# Edits to a minibinder against a bacterial inositol-1-monophosphatase

The target was inositol-1-monophosphatase from Actinomycetota, an enzyme of a family that removes phosphate from inositol monophosphate.

Target sequence: MTADPADLLVLAEKTAREAGDLVRDKREAVERMAVAGTKSTPTDVVTESDTAAEALIRSRLFAARPDDGFLGEEDGSVAGSTGVEWVVDPIDGTVNYLYGLPQYAVSIAARIDGVVRAGVVHNPASGETWTAVSGGGAFLDGGPVRVSSCSSLSLALVGTGFGYDAVRRARQAAVLLEVVPAVRDIRRAGAAALDLCAVATGRLDGYYERGLNPWDLAAGGLIAAEAGAVVSGLRGAEAGNDLALAATPGVAAELTALLERLGADHD

The site considered here was mainly helical, spanning target residues E18 to K26 and T51 to A63, with P66, D67, E74 and D75 in loops. It mixed acidic and basic side chains with nonpolar ones such as L22, A55, L56 and F62.

The binder was a helical minibinder of 82 residues.

Starting sequence: RRRGRRFSSKELEEEFEDFLEEHGDFFSADDLKELKELFEEYKNTDDPREKYEIADEMIDFAFQYGFADAFIDLLILLFRGQ

Folding the sequences together gives this model.
Amino acid sequence: MTADPADLLVLAEKTAREAGDLVRDKREAVERMAVAGTKSTPTDVVTESDTAAEALIRSRLFAARPDDGFLGEEDGSVAGSTGVEWVVDPIDGTVNYLYGLPQYAVSIAARIDGVVRAGVVHNPASGETWTAVSGGGAFLDGGPVRVSSCSSLSLALVGTGFGYDAVRRARQAAVLLEVVPAVRDIRRAGAAALDLCAVATGRLDGYYERGLNPWDLAAGGLIAAEAGAVVSGLRGAEAGNDLALAATPGVAAELTALLERLGADHD
Amino acid sequence: RRRGRRFSSKELEEEFEDFLEEHGDFFSADDLKELKELFEEYKNTDDPREKYEIADEMIDFAFQYGFADAFIDLLILLFRGQ
Repeated sequence: MTADPADLLVLAEKTAREAGDLVRDKREAVERMAVAGTKSTPTDVVTESDTAAEALIRSRLFAARPDDGFLGEEDGSVAGSTGVEWVVDPIDGTVNYLYGLPQYAVSIAARIDGVVRAGVVHNPASGETWTAVSGGGAFLDGGPVRVSSCSSLSLALVGTGFGYDAVRRARQAAVLLEVVPAVRDIRRAGAAALDLCAVATGRLDGYYERGLNPWDLAAGGLIAAEAGAVVSGLRGAEAGNDLALAATPGVAAELTALLERLGADHD
Repeated sequence: RRRGRRFSSKELEEEFEDFLEEHGDFFSADDLKELKELFEEYKNTDDPREKYEIADEMIDFAFQYGFADAFIDLLILLFRGQ
């Protein structure tokens, strides 16, 4: 079968919602058991939920498309033969999930011949679902979304995030020291895929983060781009591990220049 | 985030027997019979495409019971059996 991005999106969205229900219900069940005095640790809950969600996603996708590839946060890389590769983060925002904060998401993207062509980001806590196919625009729960009209960095609401390593976090804090006075305000919401969707929806005017993996970025990056964001790295690079940036066209140049001057793509 | 290695054929059978011992009372007698039949098909299938199809059936079957620990354990078992 030839790969139609719209058909891939239908499969991805159904799968993301099902996985979202699983991880949300698992989290709620653990809270009830903790009230009753059961002995599960919070870290065990996150690990079990990640594994179960990835297993569910793999099973659904491969039942429909057994010859596709897979790239996930867990150690489940599978080479495919169709030119389609699924890029999956079963729980983006795991610290938020651990603490019961309602900012976490299931992220599923489909690459066709190395290019992201379909993407879904589903927040099980809010019930919100962002979708896009290449050239089709971006949607929130079926309604079209677009970036804001913000055209000045000093008026921009800017999101960011931090890695886990203390040395990297110290560098990120040093960058942030200079960014804070240059913008309207900062948001550190705790889920990269949802920050990208927030730019797509006009809830943020810009976003940057160092250290993202492909599964953090693939679906949300497409959604932001289809909503009219500039999505890039620094110094002419594509958005990636060194730095991912998403911003309104009016903000992107100033934000890029600032982050380049600060060396935000280096430790 | 390593979950351990894939099961050998003998390990897969042992793990399913352990699953039944731990979770068998969760299922009705008729449903447990059906799950065992699906597992036999899954275990005896050499075609990866057929394995995914049977696993999907087992997941749908178990999903009727919601997101209980039995369903989670089945997902992980099938993930390692592929």

All structures and binding outcomes described here came from computational prediction, and none was measured. Each variant was made from the working design, the best one up to that point, and was compared with it. The starting design could not be placed on the target with confidence.

1. The E14A variant was predicted to show binding on par with the working design. The edit replaced an acidic side chain in the binder's first helix with a small, helix-favoring one. Neither form had a dependable placement on the target, so no contacts could be compared, and the edit was dropped.

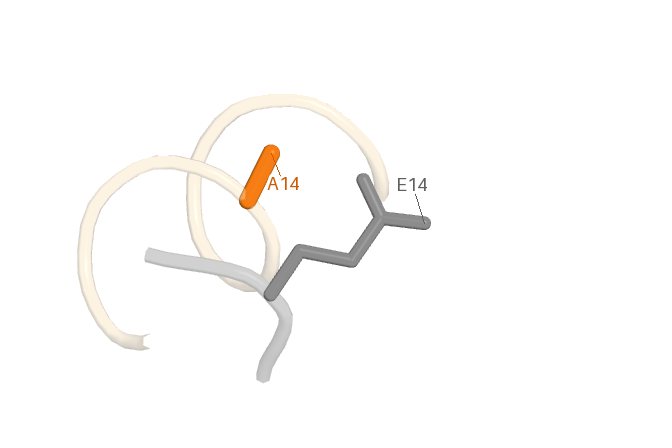
E14A, with the old side chain in gray and the new in orange; target residues are blue in these close-ups, but none is near enough to be drawn here. Each close-up shows one of several predicted models, with close polar atoms joined by dashes; a bond that most other predictions lack is treated as absent in the text.

2. The I76V variant bound the target about as well, according to the model. Valine kept the branched, nonpolar character of this position in the binder's fourth helix while shortening it by a carbon. The binding mode remained uncertain, and isoleucine stayed.

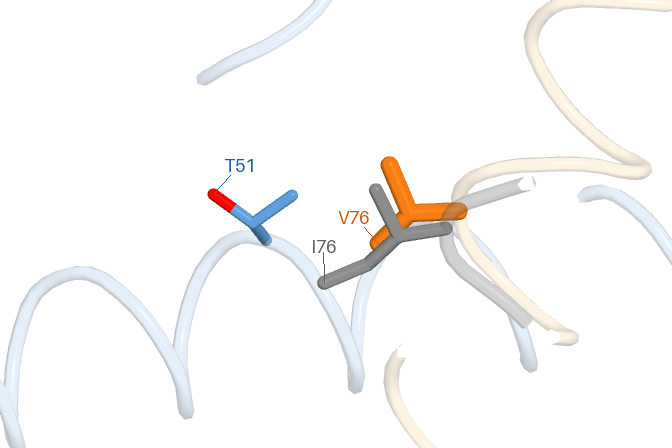
I76V, shown with target T51.

3. Predicted binding after R3E was level with that of the working design. The edit reversed a charge in the arginine-rich loop at the binder's N-terminus. No reliable arrangement of the complex emerged with either charge, and the starting sequence remained the working design.

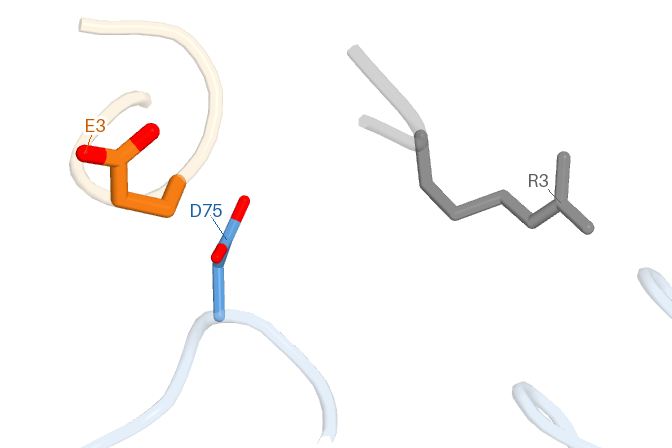
R3E with target D75, the old binder laid onto the new pose.

4. The L75R variant's engagement with the target was expected to fade. A nonpolar residue in the binder's fourth helix became long and positively charged. Burying such a charge is generally costly, but with both complexes poorly defined, no particular contact could be blamed. Leucine was retained.

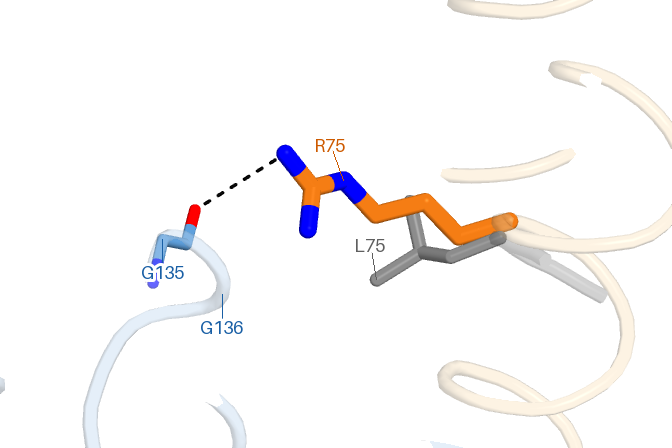
L75R with target G135 and G136, the old binder laid onto the new pose.

5. When introduced into the binder, P48M improved predicted binding. The complex now had a credible pose, yet M48, in the binder's third helix, made no consistent contact with the target. The benefit was therefore probably indirect. Proline restricts the backbone and lacks an amide hydrogen, so its replacement may have changed how the helix began and presented its other side chains. The variant became the working design.

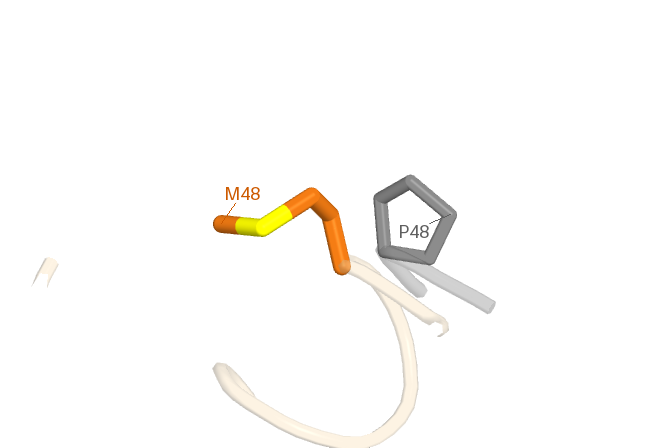
P48M, with no target residue close enough to be drawn.

6. The I76L variant was expected to show much the same binding as the working design. Binder I76 had rested against target E48 and T51, whereas leucine kept only T51. Elsewhere, binder Y52 gained a contact with target P66. These shifts brought no clear net advantage, suggesting that the exact branching at position 76 mattered little. The edit was not kept.

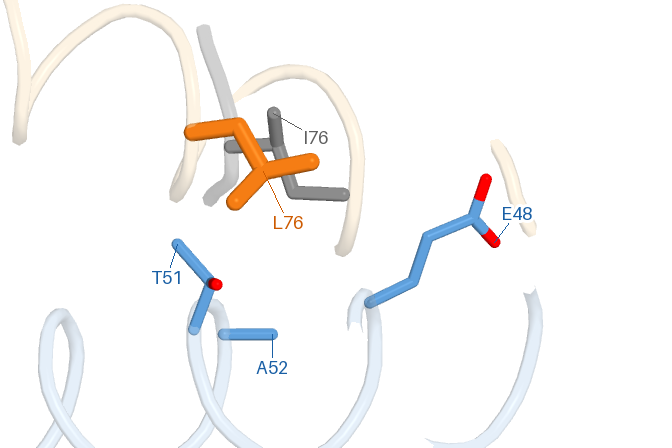
I76L, shown with target E48, T51 and A52.

7. The F63K variant was predicted to bind the target far better. In the binder's third helix, phenylalanine had lain against target E18 without being able to complement its charge. Lysine preserved that packing, as its long aliphatic stem allows, and added a salt bridge to E18. It also came near the positive charge of target R60, a cost that the new pairing apparently outweighed. The wider interface shifted too: binder Y52 met target P66 and binder L75 met target A55, while binder I76 left target E48 and binder F79 left target T51. The working design now carried P48M+F63K.

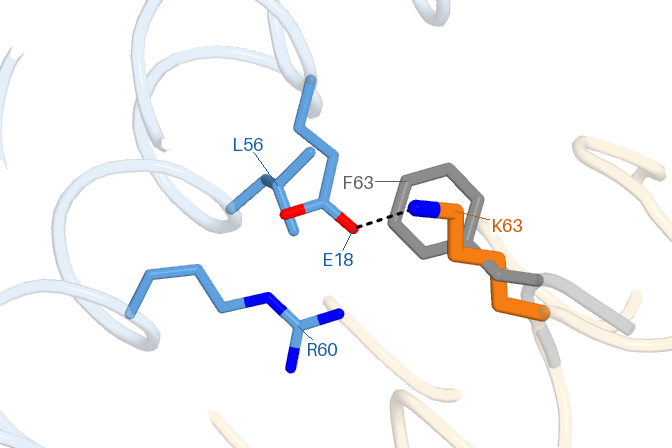
F63K, shown with target E18, L56 and R60.

8. Modelled binding after D69Y was worse than that of the working design. Binder D69, in the fourth helix, had only grazed target K26, and tyrosine found no lasting partner. Binder L75 also lost its packing against target A55, and a new salt bridge between binder R6 and target D75 did not make up the difference. The aspartate may have offered a loose attraction to K26 or helped to position its own helix. It was left in place.

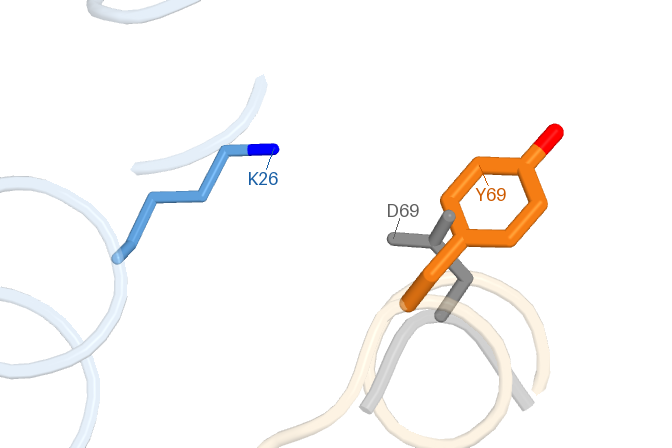
D69Y, shown with target K26.

9. The D69L variant's predicted engagement with the target fell sharply. Like tyrosine, leucine made no stable contact, and binder L75 again came away from target A55. Two uncharged, bulkier replacements had thus produced the same loss further along the helix, which suggested that D69 mattered more than its marginal contact implied. Why leucine fared worse than tyrosine was not clear from the contacts. The edit was rejected.

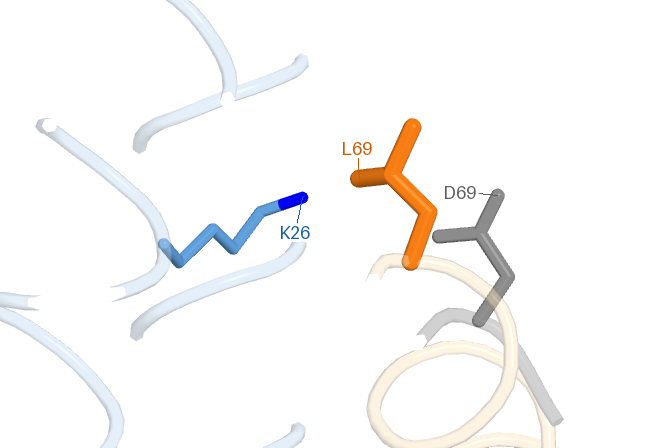
D69L, shown with target K26.

10. Introduced again, now into a binder with a defined pose, I76V had no appreciable effect on predicted binding. Valine packed against target T51 just as isoleucine had. Together with the leucine variant, this pointed to a tolerant position where a medium-sized aliphatic side chain sufficed. The working design was unchanged.

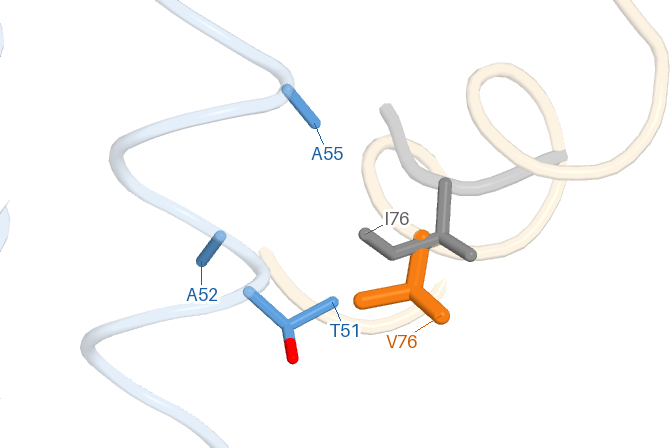
I76V, shown with target T51, A52 and A55.

11. The Y52T variant was predicted to show far weaker binding than the working design. Binder Y52, in the third helix, had spanned target F62 and P66, whereas threonine reached only F62. In the binder's fourth helix, I72 lost its contact with target A52 and I76 took it up. Aromatic rings pack well against both phenylalanine and proline, and a short, branched side chain probably could not cover the same surface. Tyrosine was retained.

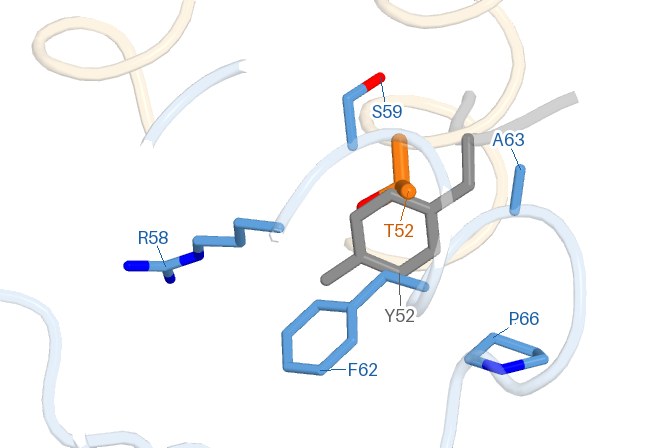
Y52T, shown with target R58, S59, F62, A63 and P66.

12. The K63N variant bound the target far worse in the prediction. Asparagine, shorter and neutral, lost the salt bridge and only brushed target E18. Binder Y52 slipped off target P66, and binder F67 off target D21 and L22. The contacts of binder I76 with target E48 and binder F79 with target T51 returned, as in the design with phenylalanine at position 63. Relief from the nearby charge of target R60 evidently did not compensate. Since both a large nonpolar residue and a small polar one fell well short of lysine, the position seemed to need reach and positive charge together. K63 stayed.

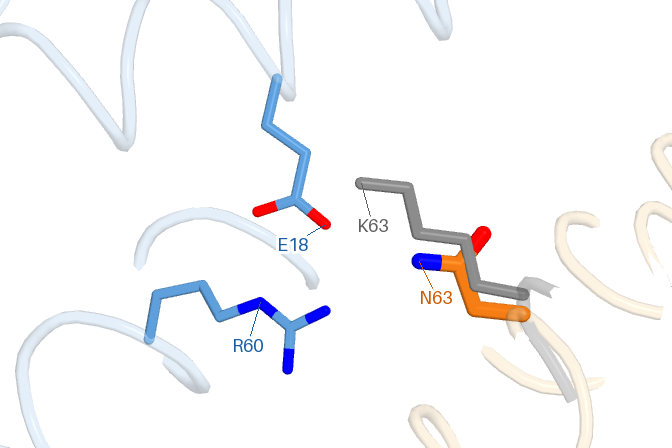
K63N, shown with target E18 and R60.

13. Computed binding after D56W was far worse than that of the working design. Binder D56, in the third helix, had formed a salt bridge and a backbone hydrogen bond with target R60, and had packed against target A63. With tryptophan, the binder could no longer be placed reliably. The edit removed the negative charge and put a large ring where a compact side chain had fitted, and either change could have been responsible. It was discarded.

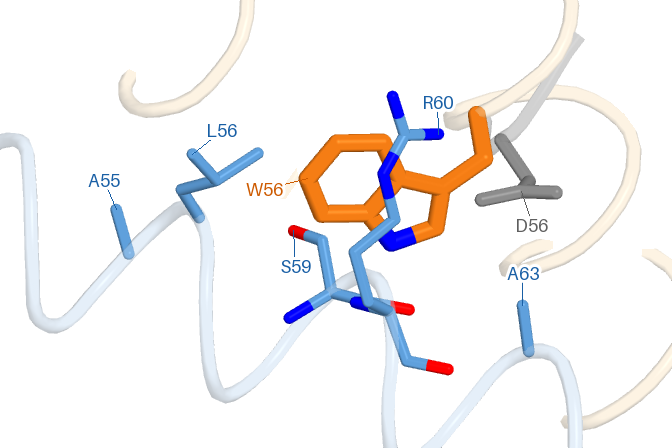
D56W with target A55, L56, S59, R60 and A63, the variant laid onto the earlier design's pose.

14. The F79A variant's engagement with the target was expected to strengthen. Binder F79, in the fourth helix, had packed against target A55 and R58, while alanine made only glancing contact with A55. The loss of packing did not by itself explain the gain. One possibility was that the ring had crowded this edge of the interface and that the helix settled more easily without it. The edit was carried forward.

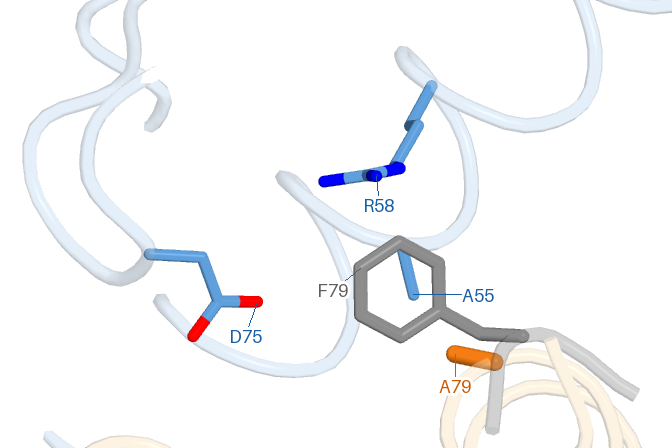
F79A, shown with target A55, R58 and D75.

The best design overall was P48M+F63K+F79A. It was predicted to bind far better than the starting design, and its interface was modelled with confidence.

Final sequence: RRRGRRFSSKELEEEFEDFLEEHGDFFSADDLKELKELFEEYKNTDDMREKYEIADEMIDFAKQYGFADAFIDLLILLARGQ

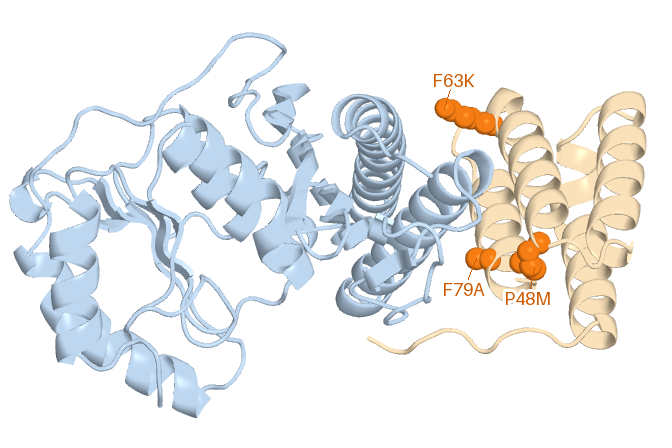
The final complex, with the target in pale blue, the binder in pale orange and the side chains that differ from the start as orange spheres.

Against this target, the predictions favored a binder that paired charges along one helix and laid nonpolar side chains along the next. On the binder's third helix, position 63 called for a long, positive side chain to reach target E18, position 56 for a compact acid facing target R60, and position 52 for an aromatic ring across target F62 and P66. Salt bridges from binder D60 to target R60 and from binder R49 to target D67 extended this face, although neither was tested by an edit.

The nonpolar face began with binder F67, in a loop over target D21, L22 and D25. It continued along the fourth helix with binder F71 on target L22, binder I72 on target L22 and A52, and binder L75 on target A52, A55 and L56. Binder position 76, against target T51, accepted isoleucine, leucine or valine. The predictions also preferred alanine to phenylalanine at binder position 79, methionine to proline at 48, and aspartate at 69, though none of these residues made much direct contact. The choices they disfavored were a neutral residue at binder position 63, a short one at 52, bulky uncharged ones at 56 or 69 and, on less certain structural evidence, arginine at 75.